User: The target is the flagellar protein FliL from Aeromonadales.

Target sequence: MFRLLAFCLLLAASGPLSAQEEAAEPAGPIYYTMTPDIITNYQHSGQNLGYVRVAVDLMLERPEQLPLVENNMPLLRDALNDLLAEKNRQEIRSLPARTALADEGRQRLNDLLLQEAGQTPIRRLLFTKFLYQ

Starting minibinder: NSSSDEGETLEETLRHFEEMARRKHGYTDEAIAAAIAELKAQGLEGAPGDAIMQFLFAWLQENEEKYPRAQ

Folding the sequences together gives this model.
Amino acid sequence: MFRLLAFCLLLAASGPLSAQEEAAEPAGPIYYTMTPDIITNYQHSGQNLGYVRVAVDLMLERPEQLPLVENNMPLLRDALNDLLAEKNRQEIRSLPARTALADEGRQRLNDLLLQEAGQTPIRRLLFTKFLYQ
Amino acid sequence: NSSSDEGETLEETLRHFEEMARRKHGYTDEAIAAAIAELKAQGLEGAPGDAIMQFLFAWLQENEEKYPRAQ
Repeated sequence: MFRLLAFCLLLAASGPLSAQEEAAEPAGPIYYTMTPDIITNYQHSGQNLGYVRVAVDLMLERPEQLPLVENNMPLLRDALNDLLAEKNRQEIRSLPARTALADEGRQRLNDLLLQEAGQTPIRRLLFTKFLYQ
Repeated sequence: NSSSDEGETLEETLRHFEEMARRKHGYTDEAIAAAIAELKAQGLEGAPGDAIMQFLFAWLQENEEKYPRAQ
């Protein structure tokens, strides 16, 4: 009367197959801290008495790409300065907005380096300090 | 999803964060552990590596009064 075979089917998830391997490089990425901090004056209607200090860290895909970043540092800093000047204070206060701004910065710097040297070495851009004074 | 964290595990992301926070920015081990604990408390361990890193550094900056840098 009972046909509880409801399960008998062995779900032999015993396939030991998961095949996704990528040719991984043994060396990890390296980090570069932009020094000195980027300081940008900002205007607020009424008075322009403030500035923002931003620390930027870059994660580069490979150690061999460090000279590319160092050799173009003035170009990269200028691009970040322009990016920060496009945003008002409210656009960069929240954590999601800061994350989106960092990804936009990464894309712009890689676009510049692609034009200058045919490479996109920046895997990650991080704002590690954001201070209004 | 984004393209900046392919192939990186959470463990690798956190190791990179700890190295940067300690060596480049002078945060203490206590501050670093507290930031990571908050990441876990908010359930963000499954987020993309870029978002994880940005959260951790933003948290450290927002909590600098309690967890000042060692200098």

Expert: All structures and binding effects discussed here are computed, not measured.

User: What does phenylalanine in place of the binder's Met20 do?

Expert: The variant ranks lower than the start. Met20, in helix 1, rests against the target's Tyr31, Asp57 and Leu126. With phenylalanine there is no reliably predicted complex, perhaps because a rigid ring fits less well than a flexible chain. The start remains the working design.

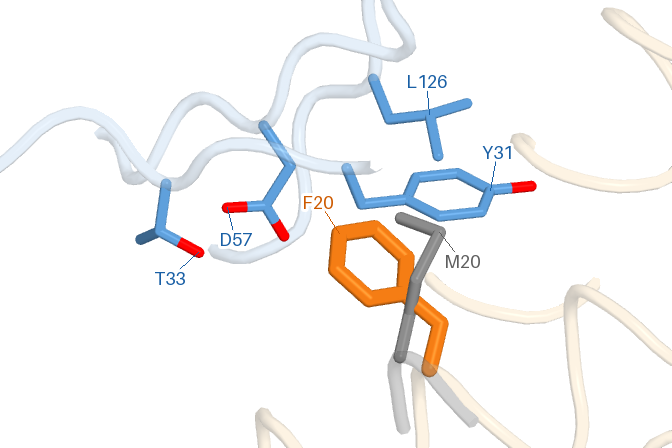
Phenylalanine (orange) in place of Met20 (gray), with the target's Tyr31, Thr33, Asp57 and Leu126 in blue. Here and below, any dashes link polar atoms that lie close in one sampled model; some don't hold up in repeat predictions, and the text doesn't count them.

User: And proline in place of Ser4?

Expert: It is predicted to be neutral. Neither residue at this loop position holds a steady contact with FliL. The binder's His16 loses touch with the target's Met59, at no evident cost. Ser4 stays.

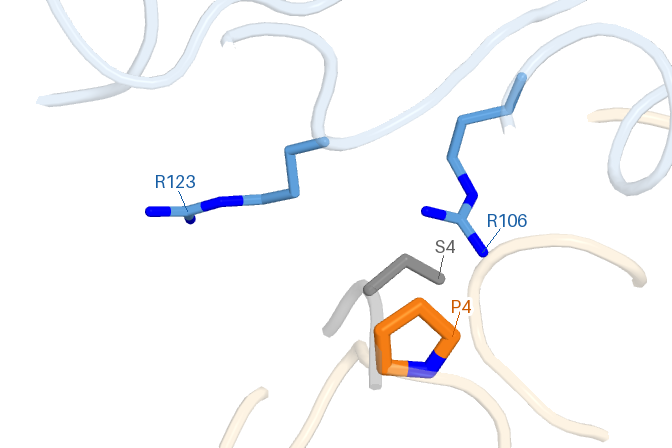
Proline in place of Ser4, with the target's Arg106 and Arg123.

User: What about threonine in place of Phe57?

Expert: Predicted affinity is lower. Phe57, in helix 3, lies against the target's strand residues Leu126 and Thr128. The variant cannot be placed with confidence, and threonine may be a poor match for the surface the ring covers.

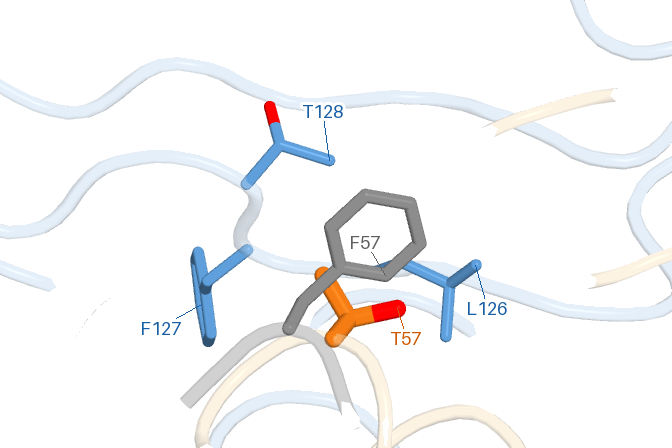
Threonine in place of Phe57, with the target's Leu126, Phe127 and Thr128.

User: Suppose we combine glutamine in place of Glu6, methionine in place of Asp50 and arginine in place of Gln61?

Expert: That underperforms badly in silico, with no dependable binding mode. In the working design, Glu6 grazes the target's Arg123, and Asp50 forms a salt bridge with its Arg124. Gln61 hydrogen-bonds to the target's Phe130 backbone beside Lys129, which might repel an arginine, though no single replacement can be blamed.

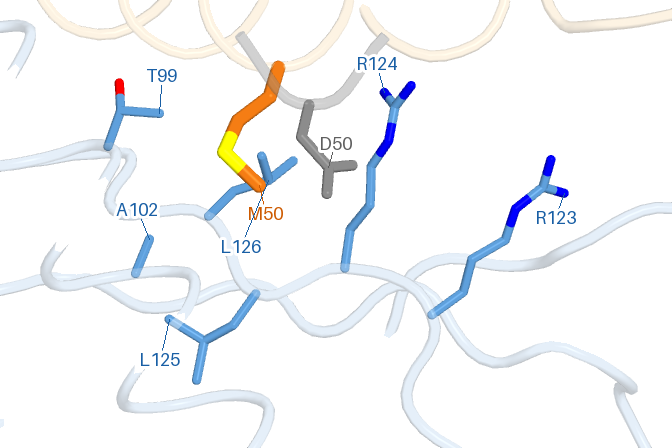
Methionine in place of Asp50, with target residues including Thr99, Ala102 and Arg124.

User: How does lysine in place of Gln54 fare?

Expert: It is far less likely to bind, by the model. Gln54, in helix 3, sits against the target's Arg98 and Thr99 and hydrogen-bonds to its Phe127 backbone. The variant's placement is uncertain; lysine plausibly loses that bond while bringing positive charge near Arg98.

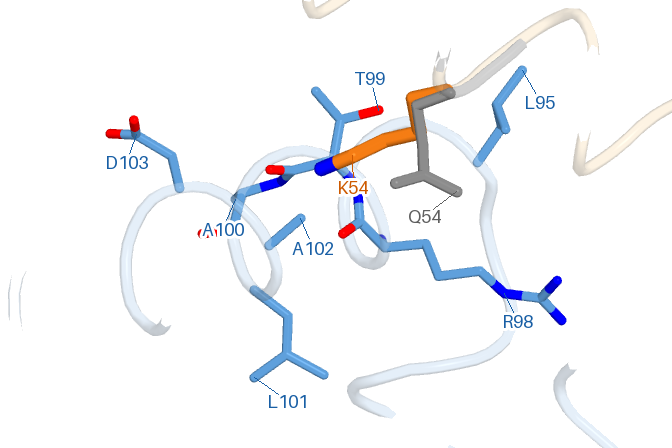
Lysine in place of Gln54, overlaid on the earlier pose, with target residues including Arg98 and Thr99.

User: And asparagine in place of Asp5?

Expert: Predicted affinity is essentially unchanged. Asp5, in the opening loop, only brushes the target's Arg124, and asparagine makes no lasting contact, so there seems little to lose. Asp5 stays.

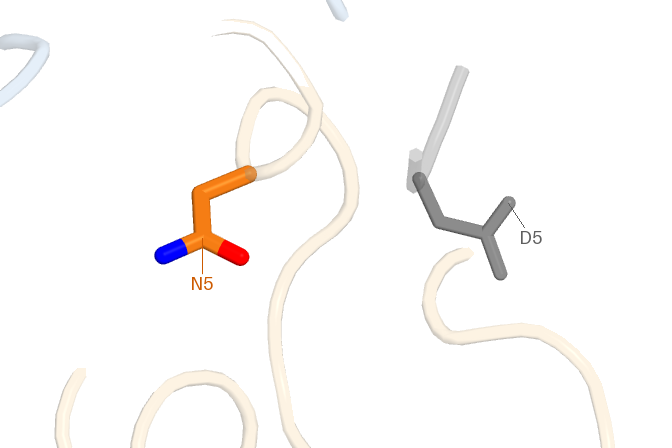
Asparagine in place of Asp5, with the old binder overlaid on the new pose and no target residue close enough to draw.

User: What of glycine in place of Glu6, glutamate in place of Gln54 and tyrosine in place of Phe57?

Expert: The combination is predicted to be deleterious, and no trustworthy complex emerges. Glu6 hardly reaches FliL. Glutamate lacks the amide hydrogens that Gln54 may donate to the target's Phe127 backbone, and tyrosine adds a hydroxyl near its Leu126 and Thr128. These effects cannot be separated here.

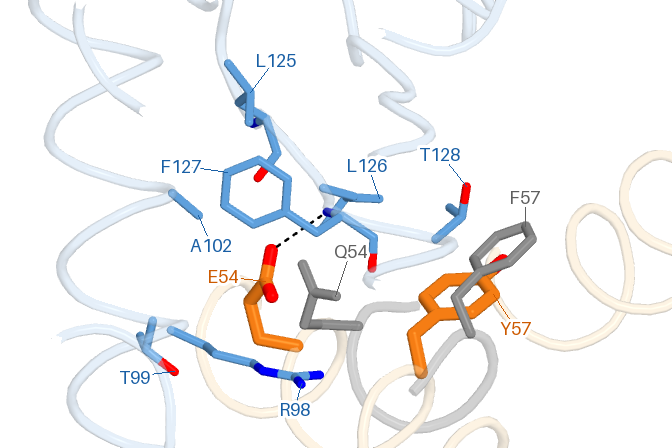
Glutamate in place of Gln54 and tyrosine in place of Phe57, with target residues including Arg98, Phe127 and Thr128.

User: How about tryptophan in place of Glu6, phenylalanine in place of Glu19 and glutamate in place of Phe57?

Expert: This variant ranks far lower and has no reliable placement. Glu6 and Glu19 merely skim the target's Arg123 and Tyr31, respectively. Putting a charge where Phe57 covers the target's Leu126 is a plausible cause, although the new rings could contribute.

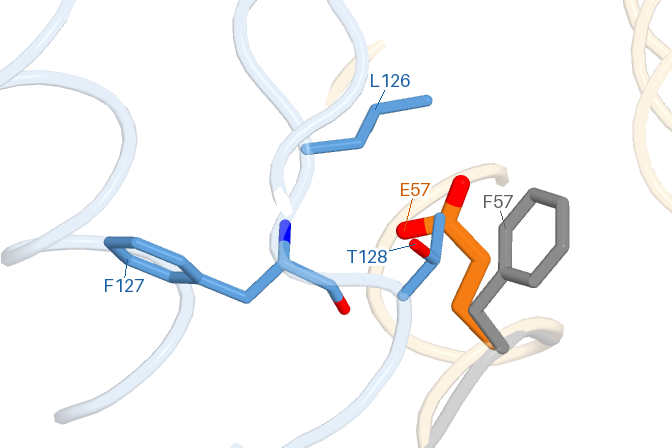
Glutamate in place of Phe57, overlaid on the earlier pose, with the target's Leu126, Phe127 and Thr128.

User: And methionine in place of Phe57?

Expert: It underperforms in silico, leaving the complex uncertain. Methionine is still hydrophobic, which suggests that the target's Leu126 and Thr128 favor the ring's flat shape too. The working design is still the start.

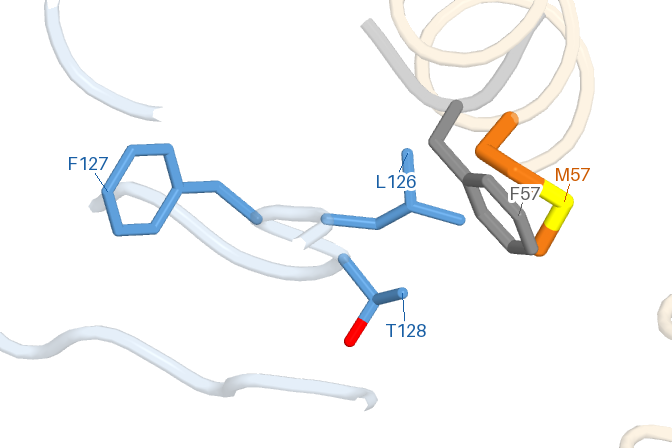
Methionine in place of Phe57, with the target's Leu126, Phe127 and Thr128.

User: What happens with serine in place of Glu6, threonine in place of Lys24 and glutamine in place of Met53?

Expert: Predicted affinity is higher, and this becomes the working design. Gln53, in helix 3, keeps methionine's contacts with the target's Arg124 and Leu126 and adds a hydrogen bond to Arg124. Thr24, in helix 1, settles against the target's Thr33, which lysine only grazes, while Ser6 remains peripheral. The binder's His16 loses contact with the target's Pro29, and its Asp50 loses the salt bridge to Arg124. The new contacts may outweigh those losses, but the credit belongs to the set.

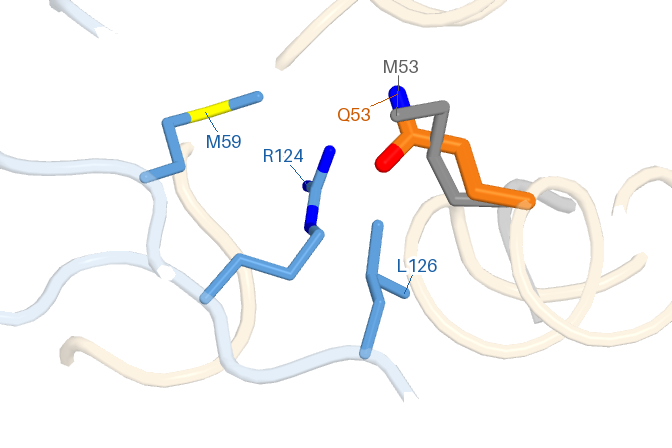
Glutamine in place of Met53, with the target's Met59, Arg124 and Leu126.

User: What does leucine in place of Asp50 do?

Expert: It outperforms the working design in silico and is carried forward. Asp50, in helix 3, sits near the target's like-charged Asp103. Leucine keeps the contact with the target's Arg124 and adds its Thr99, while the binder's Gln54 gains contact with the target's Leu126. Less repulsion and better packing probably both help.

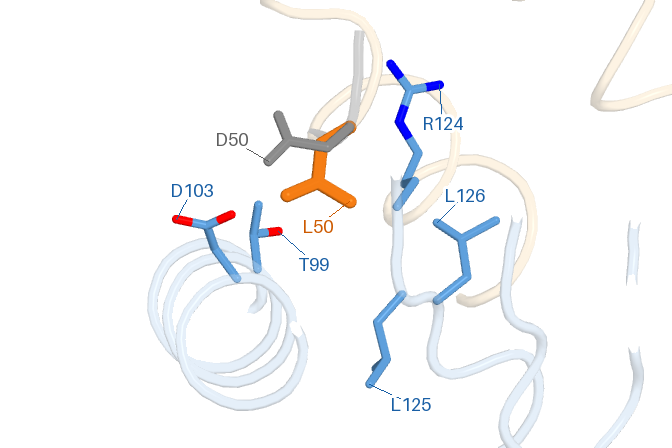
Leucine in place of Asp50, with target residues including Thr99, Asp103 and Arg124.

User: And glutamine in place of Arg69?

Expert: This is predicted to be beneficial, and Gln69 joins the working design. Arg69, in the binder's tail, lies near the target's positive Lys129. Neutral glutamine hardly touches that lysine, so the gain likely comes from relieving repulsion.

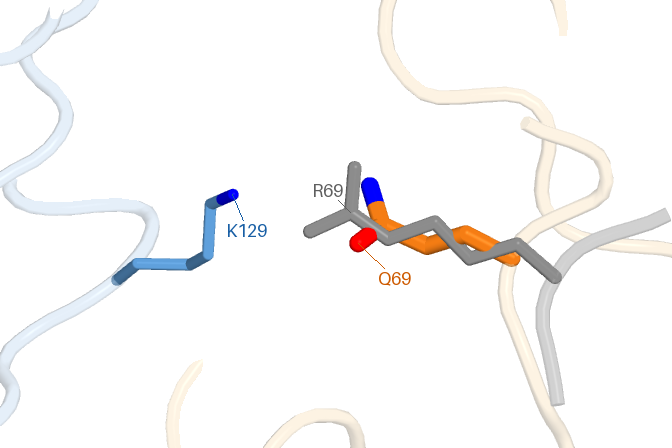
Glutamine in place of Arg69, with the target's Lys129.

User: How about histidine in place of Phe55?

Expert: It ranks about the same. Either ring leans from helix 3 onto the target's Leu95, suggesting this contact tolerates some polarity. Phe55 stays.

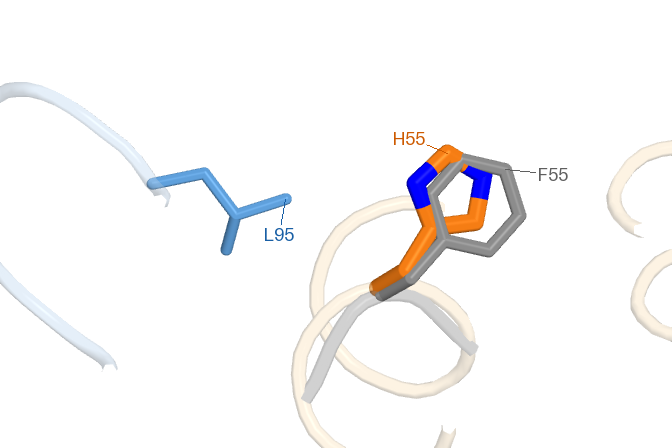
Histidine in place of Phe55, with the target's Leu95.

User: What about alanine in place of Glu19, arginine in place of Gln54 and glutamate in place of Phe55?

Expert: Predicted affinity is far lower, with no convincing complex. In the working design, Glu19 rests on the target's Tyr31, Gln54 bonds to its Phe127 backbone and Phe55 covers its Leu95. The result echoes lysine at position 54, but any of these replacements could contribute.

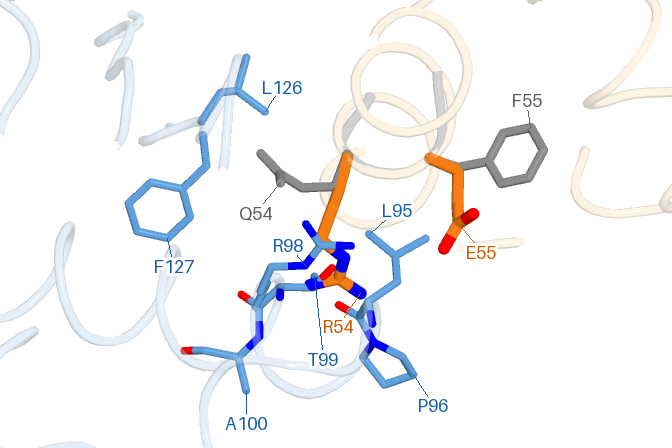
Arginine in place of Gln54 and glutamate in place of Phe55, overlaid on the earlier pose, with target residues including Leu95, Arg98 and Phe127.

User: And alanine in place of His25?

Expert: The variant is far less likely to bind, by the model. His25, in helix 1, hydrogen-bonds to the target's Asp57 and nestles against it and Thr128. Alanine, too short and nonpolar to do likewise, keeps no steady contact. A new contact between the binder's Met20 and the target's Met59 apparently cannot compensate.

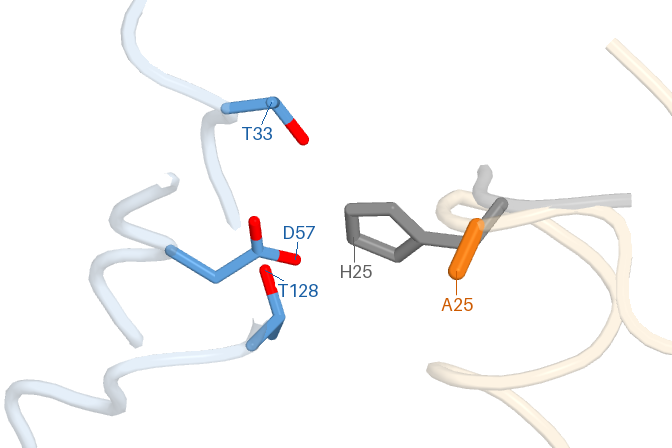
Alanine in place of His25, with the target's Thr33, Asp57 and Thr128.

User: What follows from glutamine in place of Glu19, proline in place of Leu50 and methionine in place of Gln69?

Expert: Together they are predicted to be strongly deleterious. Gln19 lets go of the target's Tyr31. Leu50 reaches the target's Thr99, Ala102, Asp103 and Arg124, whereas proline retains only Arg124 and might distort helix 3. The binder's Gln54 also loses the target's Leu126, while position 69 stays marginal. Lost packing is a likely cause, though no replacement is isolated.

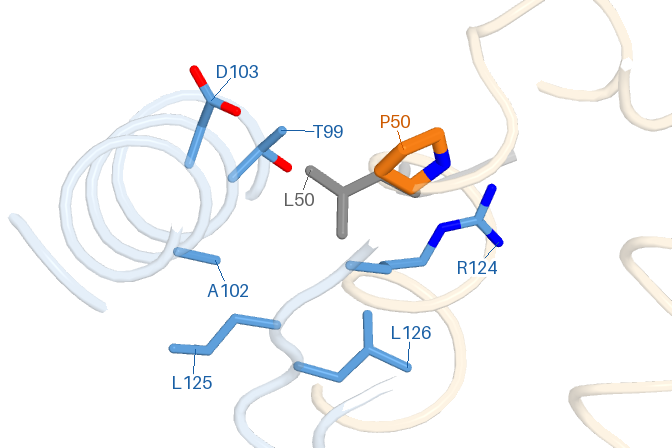
Proline in place of Leu50, with target residues including Thr99, Ala102, Asp103 and Arg124.

User: And lysine in place of Glu8, phenylalanine in place of Leu50 and glutamate in place of Gln53?

Expert: This ranks far lower and cannot be positioned reliably. The original residues all meet the target's Arg124: Glu8 by a salt bridge, Leu50 by packing and Gln53 by a hydrogen bond. Lysine could repel that arginine and phenylalanine could crowd it, but each replacement's share is unknown.

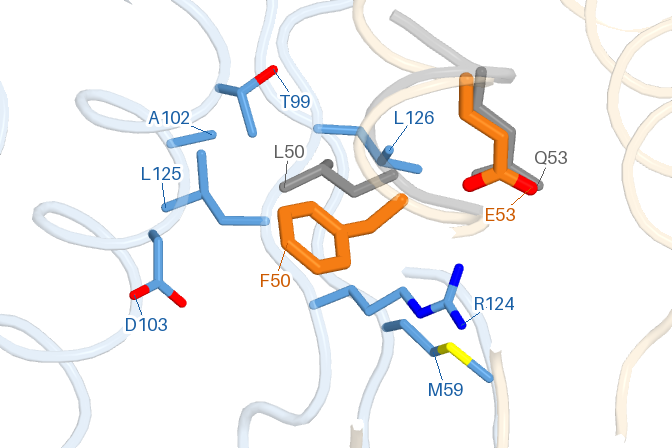
Phenylalanine in place of Leu50 and glutamate in place of Gln53, with target residues including Thr99, Arg124 and Leu126.

User: Which design is best overall, and what does FliL want from a binder?

Expert: The working design carrying Ser6, Thr24, Leu50, Gln53 and Gln69 is best, with far higher predicted affinity than the start and a confidently modelled interface.

Final sequence: NSSSDSGETLEETLRHFEEMARRTHGYTDEAIAAAIAELKAQGLEGAPGLAIQQFLFAWLQENEEKYPQAQ

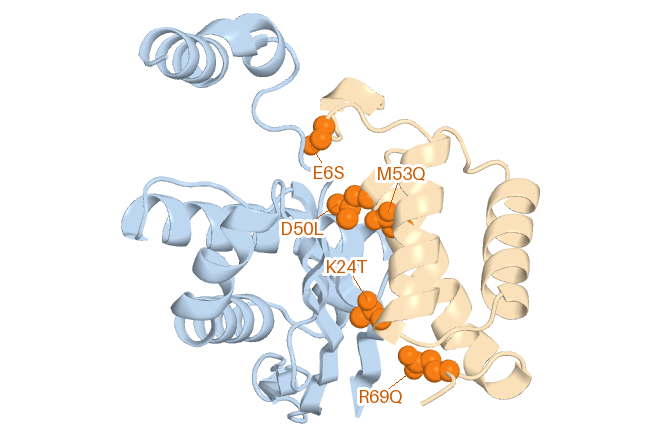
The final complex, with the target pale blue, the binder pale orange and side chains that differ from the start as orange spheres.

The predictions favor well-placed hydrogen bonding from the binder: His25 to the target's Asp57, Gln53 to its Arg124, and Gln54 and Gln61 to its backbone at Phe127 and Phe130. Single replacements support His25 and Gln54 most directly.

For packing, they favor flexible methionine at binder position 20 against the target's Tyr31 and Leu126, leucine at 50 between its Thr99 and Arg124, and phenylalanine at 57 over its Thr128. Either phenylalanine or histidine serves at 55. The binder's acidic Asp5 and Glu8 pair with the target's Arg124 in the final model, though replacing Asp5 is neutral in the starting design.

The predictions disfavor like charges facing the target's Asp103 and Lys129, so neutral residues suit binder positions 50 and 69. They also argue against phenylalanine at 20, alanine at 25, lysine at 54, and threonine or methionine at 57.